Scientist: The target is a glycosyltransferase from Alphaproteobacteria, or possibly one domain of it. The site combines a strand edge, whose backbone needs hydrogen-bond partners, with a mix of greasy and charged side chains. How does an 82-residue minibinder satisfy all of these at once?

The target sequence is: MNRRPEGFEKPRIVPPAKQVPDLSFVIPAFNEAGNIARTVAQVEAHARRLVPSFEIIIVDDGSLDGTFEESRELCARYPLRVLRLSRNFGKEHAIMAGLERTVGSAVVILDADLQEPLFHLET

The starting binder is: GKSRIIVEYWNYDGNLYLKITIESPDGKILRFYFKGGEVSYEEAVEKIKKELEKNNIELDDDLLKKLFKDIKSFIEFAKKLQ

Modelled complex:
Amino acid sequence: MNRRPEGFEKPRIVPPAKQVPDLSFVIPAFNEAGNIARTVAQVEAHARRLVPSFEIIIVDDGSLDGTFEESRELCARYPLRVLRLSRNFGKEHAIMAGLERTVGSAVVILDADLQEPLFHLET
Amino acid sequence: GKSRIIVEYWNYDGNLYLKITIESPDGKILRFYFKGGEVSYEEAVEKIKKELEKNNIELDDDLLKKLFKDIKSFIEFAKKLQ
Repeated sequence: MNRRPEGFEKPRIVPPAKQVPDLSFVIPAFNEAGNIARTVAQVEAHARRLVPSFEIIIVDDGSLDGTFEESRELCARYPLRVLRLSRNFGKEHAIMAGLERTVGSAVVILDADLQEPLFHLET
Repeated sequence: GKSRIIVEYWNYDGNLYLKITIESPDGKILRFYFKGGEVSYEEAVEKIKKELEKNNIELDDDLLKKLFKDIKSFIEFAKKLQ
């Protein structure tokens, strides 16, 4: 039995980029209220010095504090995307959800706390 | 298991957008797209309820409450930006 819903599925809303960003930043967050705005501002400032184009994707991993609301408000000020998972699924799942949305030539994964913009991936 | 819901916000070309992805435990995936200013809360809820019923997907009450709260917040936030 085919279960694909028909008629409500639209083309991806992710607008076709007129140009592919050089970097996509994925920032998983869980209970980081108070830190998100500062982290985004720092990432934006550093990324602007490193590449001509970038995107920022915040993945709220089902936070119980104001992390999502803070992140959502930043959409008005920064060119970013904010994902909210319906519950905490873990950092690795949050990273994967963010990676599914990236369109940049290269991807950088950053923690939501105040880390350097250099590549600090957990292996 | 429970369904997973992903709510996605972004601003593009002066417009606020909402994408909702509902993944049922049996592998069904529903996607809903809304543009700020073009949908009412009631319209969005009706559309989601119809598709959930059509596809025999049940969300528990807690997930439904969170989802509808997120839709309401989107509508209010979109008004604030316009």

Colleague: It begins by pairing its first strand with target V82, R84 and S86, while its second helix lies against target R72, E73 and R84. Every structure and outcome here reflects a computational prediction of the interface, and none is a laboratory measurement. Each trial makes substitutions in the best design so far and is compared with it.

Scientist: Is K19R/F34M an improvement or a regression over the start?

Colleague: Neither; predicted binding is on par. Position 19, on the binder's second strand, stays positive near target R101 and now approaches target R81 too. On the third strand, methionine loses phenylalanine's faint contact with target I13. The starting design stays.

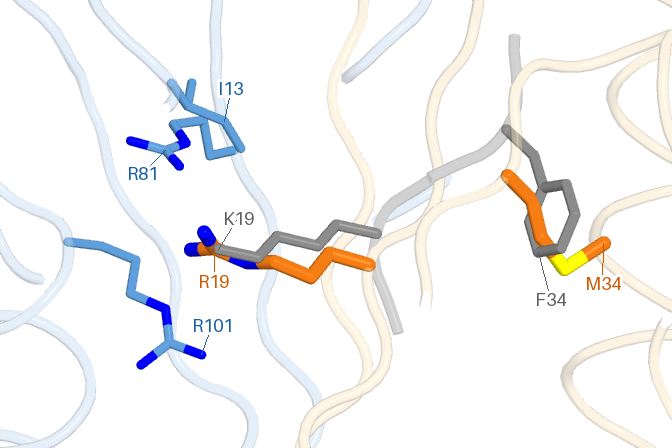
K19R/F34M near target I13, R81 and R101, with old side chains gray, new ones orange and target residues blue. Each close-up shows one of several predicted models, with close polar atoms joined by dashes; a bond that most other predictions lack is treated as absent in the text.

Scientist: Would you classify I6D/Y17I as enhancing, neutral or detrimental?

Colleague: Neutral in the prediction, so neither is kept. On the first strand, binder D6 gives up packing against target L83 but hydrogen-bonds to the backbone of target S86. Binder I17 loses the tyrosine's contact with target I13, while binder N11 gains backbone pairing with target L80. Gains and losses may cancel.

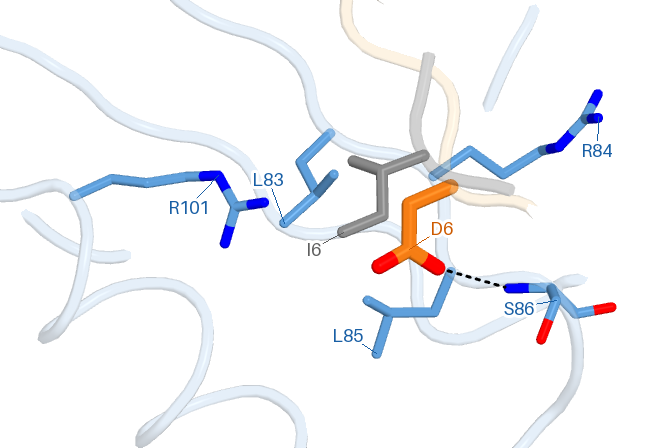
I6D beside target L83, R84, L85, S86 and R101.

Scientist: How does V7P/R31Q affect affinity?

Colleague: Predicted affinity falls sharply, and the binder has no reliable placement. Binder V7 pairs with the backbone of target R84, whereas binder R31 only grazes target F8. Proline lacks an amide hydrogen and distorts strands, making it the likelier cause.

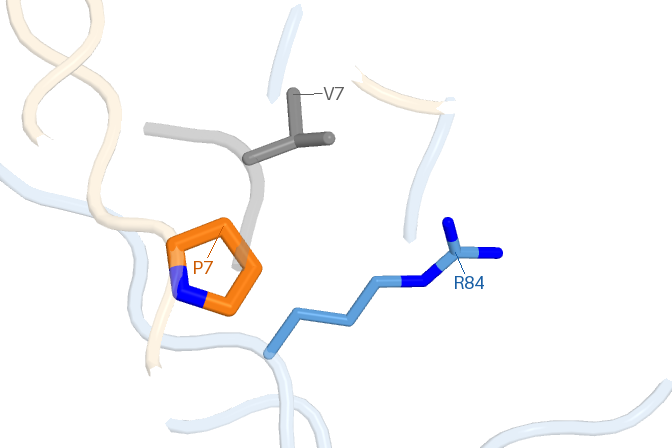
V7P beside target R84.

Scientist: What's the binding outcome of E8H/Y33N?

Colleague: A large predicted reduction, with no trustworthy arrangement of the complex. Binder E8, on the first strand, forms salt bridges with target R81 and R101 and rests against target L83. Histidine lacks that negative charge. The binder also loses its third-strand tyrosine against target I13, so either change could contribute.

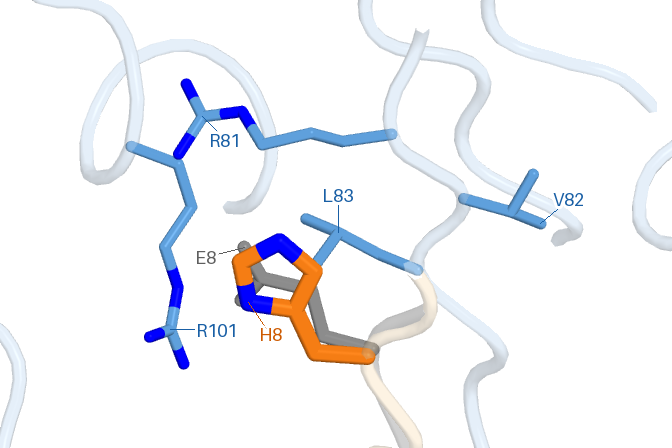
E8H with target R81, V82, L83 and R101.

Scientist: Suppose someone swaps in E8K/F77Y. Is that an upgrade?

Colleague: No, a severe downgrade in modelled binding, without a dependable pose. Lysine would put positive charge beside two target arginines. That seems more disruptive than adding a hydroxyl to binder F77, on the second helix against target R72 and E73, but the effects aren't separated.

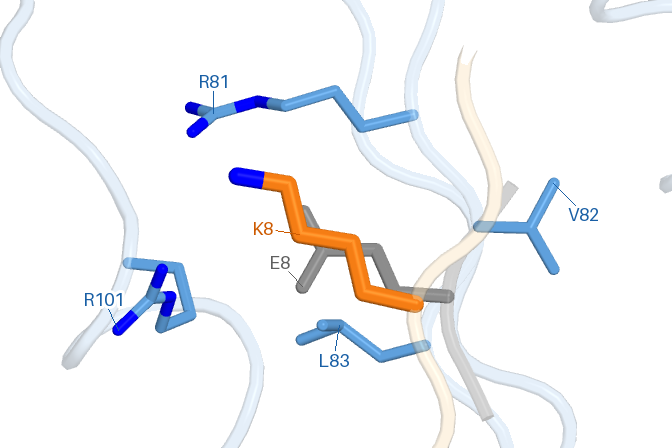
E8K with target R81, V82, L83 and R101.

Scientist: Does E8F/L63R improve on the best design so far, or regress?

Colleague: It is predicted to regress badly, and its placement is uncertain. Phenylalanine might cover target L83, but it cannot replace the salt bridges. Binder L63, on the second helix, only brushes target S86, though arginine there could also disturb the binder's fold.

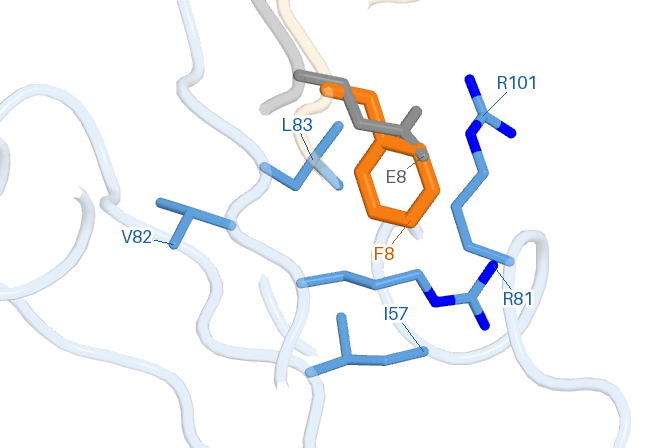
E8F with target I57, R81, V82, L83 and R101.

Scientist: Is R4D/K66Q enhancing, neutral or detrimental?

Colleague: Enhancing, by prediction, and both substitutions carry forward. Early in the first strand, binder D4 keeps the packing against target F89 and adds a salt bridge to target R87. On the second helix, Q66 loses lysine's hydrogen bond to the backbone of target S86. The new charge pair plausibly outweighs that loss, and both changes make the binder less positive against an arginine-rich surface.

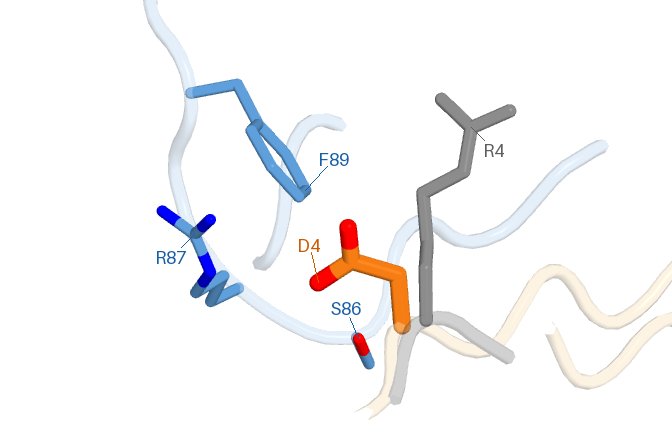
R4D beside target S86, R87 and F89.

Scientist: What does E8M/Y33F do to the affinity of this new design?

Colleague: Computed affinity drops steeply, and no convincing pose emerges. Methionine has roughly glutamate's reach without its charge, suggesting that length alone isn't enough. Binder Y33, now against target P11, loses its hydroxyl at the same time.

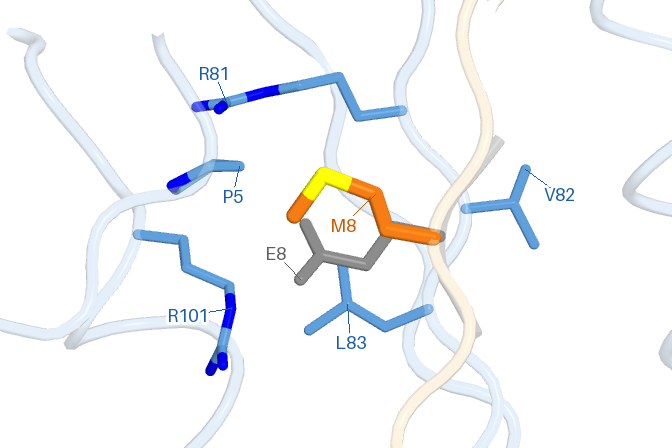
E8M with target P5, R81, V82, L83 and R101.

Scientist: How does binding come out with D70I/S73Q?

Colleague: Greatly reduced, in the prediction. Both positions lie on the binder's second helix. Isoleucine trades the salt bridge to target R84 for packing against target F68. Glutamine hydrogen-bonds to target R72, which serine hardly reaches. These new contacts apparently cannot repay the lost charge pair.

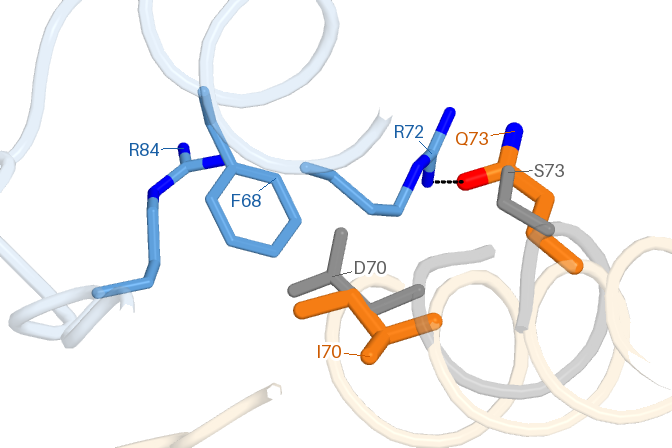
D70I/S73Q with target F68, R72 and R84.

Scientist: Would D4N/E8S be an upgrade?

Colleague: No, a major predicted downgrade, leaving the binder without a clear position. The substitutions remove the first-strand charges that pair with target R87, R81 and R101. Asparagine and serine can hydrogen-bond, but that is probably a poor replacement here.

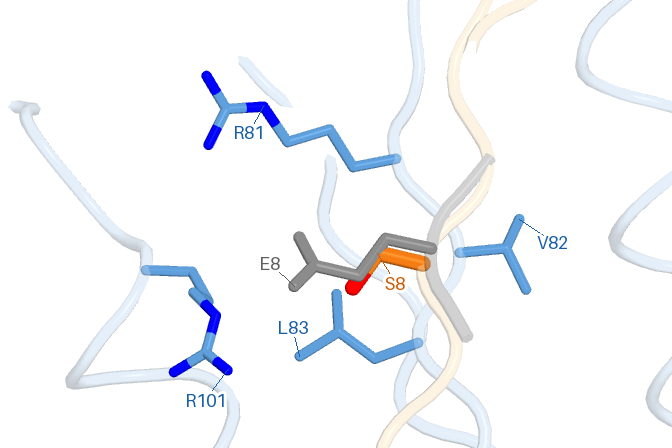
E8S with target R81, V82, L83 and R101.

Scientist: Is E8V/L81V an improvement or a regression?

Colleague: A large regression in expected binding. Binder V8 still contacts target L83, but the salt bridges are gone, which suggests that packing alone is insufficient. Meanwhile, shortening binder L81 near the end of the second helix leaves little contact with target A76.

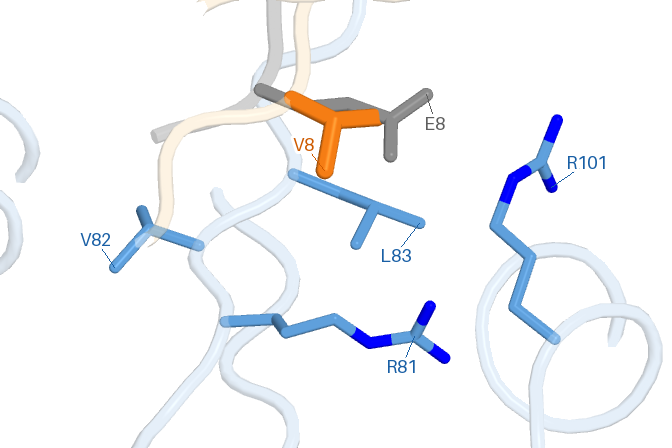
E8V with target R81, V82, L83 and R101.

Scientist: How would you classify I6R/Q66I?

Colleague: Strongly detrimental, as modelled. Binder R6 keeps contact with target L85, loses target L83 and brings positive charge near target R101. The binder shifts, and its D4 loses target R87 and F89. Binder position 66 only skims target R84 either way, so repulsion at position 6 is the likelier explanation.

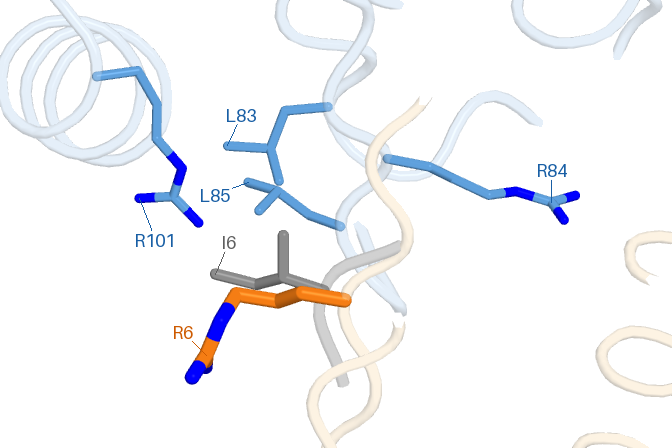
I6R beside target L83, R84, L85 and R101.

Scientist: What happens to affinity with N11I/K35D?

Colleague: It is predicted to decrease. Binder N11, on the first strand, hydrogen-bonds to the backbone of target C75; isoleucine instead packs against target C75 and A76. On the third strand, D35 removes a positive charge near target K10. That ought to be favorable, so the lost hydrogen bond may matter more.

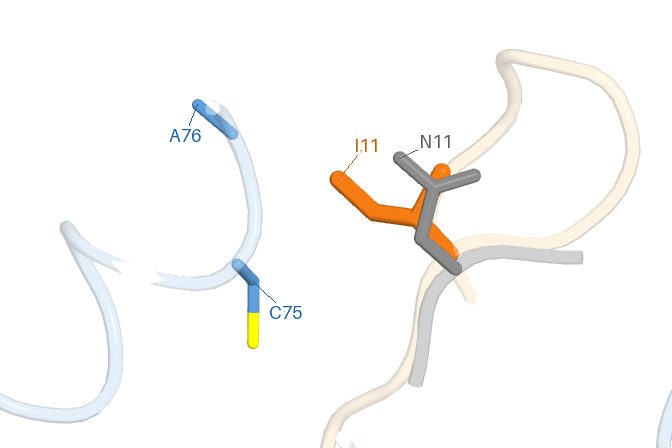
N11I beside target C75 and A76.

Scientist: What's the outcome of G1Q/Y33D?

Colleague: A predicted improvement in binding, and both are kept. Binder position 1 has no stable target contact before or after, and D33 gives up tyrosine's packing against target P11. Elsewhere, binder N11 gains backbone pairing with target L80, and binder K19 no longer sits near target R101. Any benefit seems indirect, as the substituted residues' contacts don't explain it.

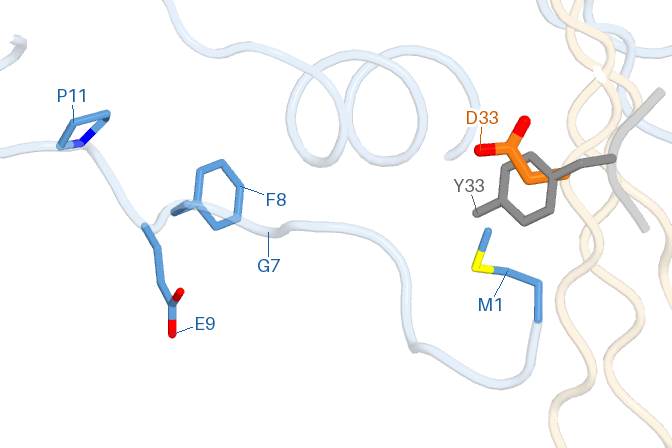
Y33D with target M1, G7, F8, E9 and P11.

Scientist: Suppose K2R/V7Q goes in next. An upgrade?

Colleague: Yes, a computed upgrade, and both carry forward. Binder Q7 preserves the backbone pairing with target R84 and now packs against that residue too. Binder S73 gains a hydrogen bond to target R72, although binder I6 loses target L83. In the opening loop, R2 approaches the like-charged target R87, where lysine has no lasting contact, so glutamine looks the likelier contributor.

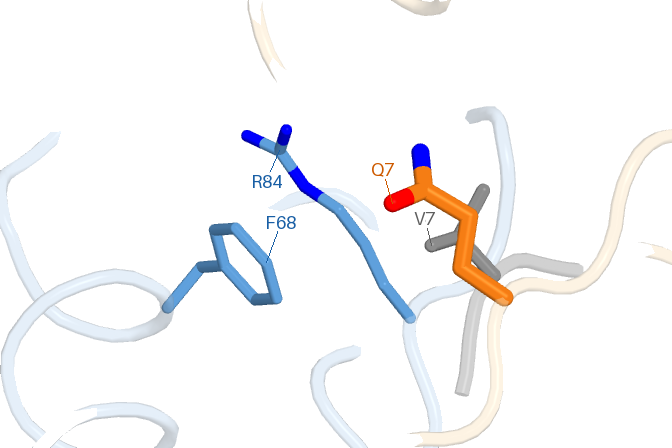
V7Q beside target F68 and R84.

Scientist: Is I5S/E8Q a step forward or back?

Colleague: A long step back for predicted binding, with no credible pose. Glutamine nearly matches glutamate's shape, again pointing to charge at binder position 8. However, binder I5 pairs with the backbone of target S86, and serine could make that stretch of strand less stable.

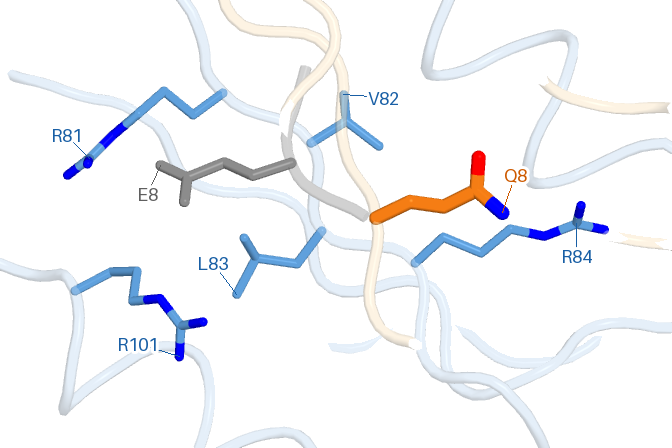
E8Q, with the variant laid onto the earlier design's pose, near target R81, V82, L83, R84 and R101.

Scientist: Is I6V/D70K enhancing, neutral or detrimental?

Colleague: Highly detrimental in the prediction. Binder V6 retains the contact with target L85, but K70 replaces the salt bridge to target R84 with a like-charge encounter. The pose moves, and binder Y9 loses its packing against target R72. Together with D70I, this suggests that binder position 70 needs its acid.

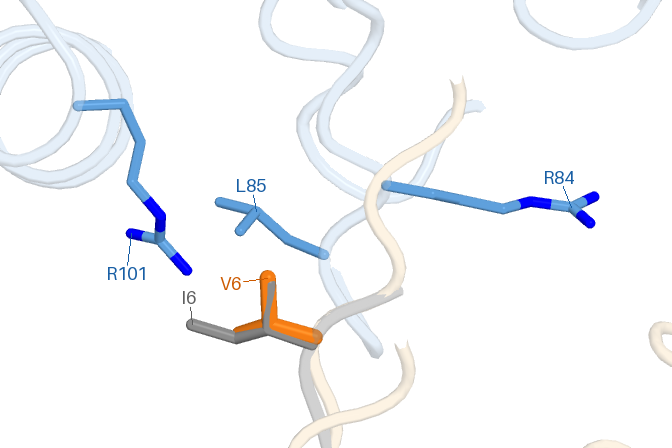
I6V, with the old binder laid onto the new pose, near target R84, L85 and R101.

Scientist: How does affinity respond to Y9M/Q66Y?

Colleague: Modelled affinity decreases greatly. On the first strand, methionine keeps the backbone pairing with target V82 and contact with target R72, but loses target F68. Binder Y66 now packs against and hydrogen-bonds to target R84, while binder Q7 loses its packing there. The missing ring at position 9, competition around that arginine, or both could be responsible.

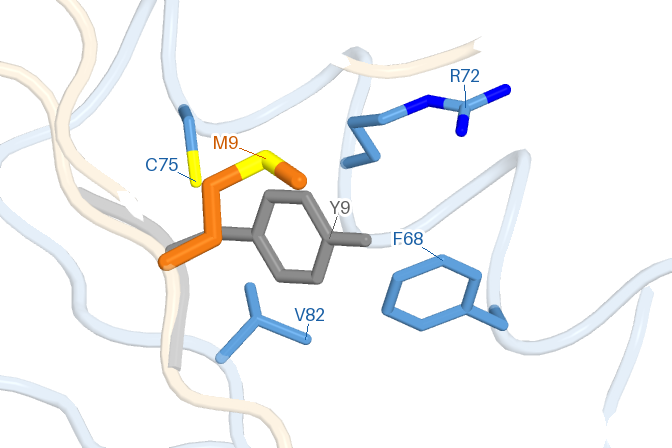
Y9M with target F68, R72, C75 and V82.

Scientist: What's the binding outcome of L64E/S73G?

Colleague: A predicted improvement, and both second-helix substitutions are kept. Binder position 64 has no steady contact with the target either way, and glycine removes serine's hydrogen bond to target R72. New packing appears between binder N11 and target C75, binder Q66 and target R84, and binder D70 and target F68. Perhaps the smaller residue lets the helix settle closer, but neither change is tested alone.

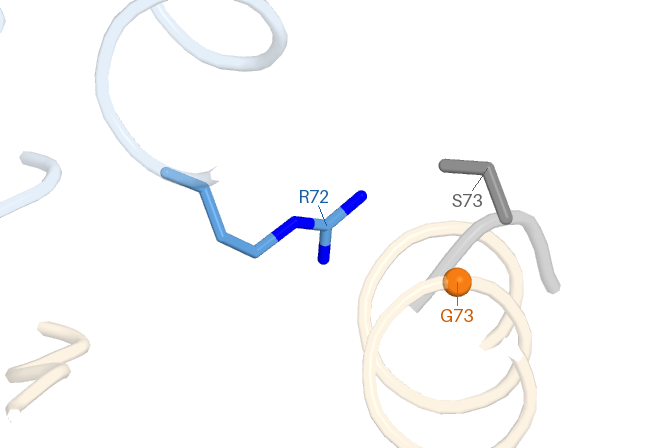
S73G beside target R72.

Scientist: Which design is best overall?

Colleague: The one carrying G1Q/K2R/R4D/V7Q/Y33D/L64E/K66Q/S73G. It is predicted to bind far better than the start, with a confidently modelled interface.

Its sequence is: QRSDIIQEYWNYDGNLYLKITIESPDGKILRFDFKGGEVSYEEAVEKIKKELEKNNIELDDDLEKQLFKDIKGFIEFAKKLQ

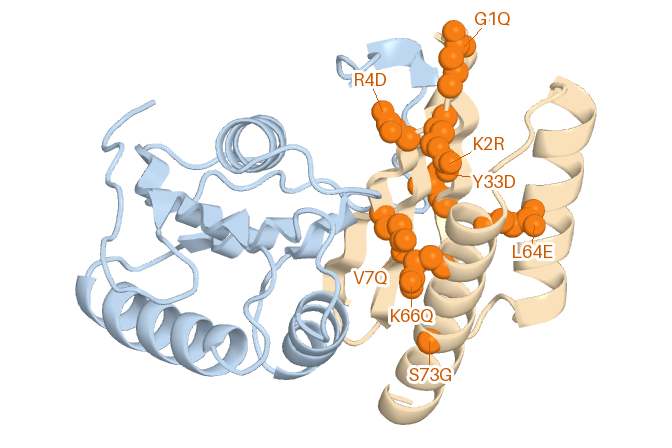
The whole final complex, with the target pale blue, the binder pale orange and side chains that differ from the start as orange spheres.

Scientist: So what does this target want from a binder?

Colleague: The predictions favor a paired strand supported by acids that meet the target's arginines. Binder positions 5, 7 and 9 supply backbone bonds to target S86, R84 and V82. Binder E8 bridges target R81 and R101, binder D70 meets target R84, and binder D4 meets target R87. The case for E8 is strongest, since every replacement tried fares far worse, though always alongside another substitution.

Around those charges, the favored design has an aromatic ring at 9 against target F68 and R72, glutamine at 7 along target R84, and asparagine at 11 bonding to the backbone of target C75. Binder I6 covers target L85, while binder F77 and L81 rest on the target helix around A76. Glycine is accommodated at binder position 73.

The predictions argue against proline in the paired strand, positive charge at binder positions 6, 8 or 70, and exchanging a salt bridge or a well-placed hydrogen bond for greasy contact alone.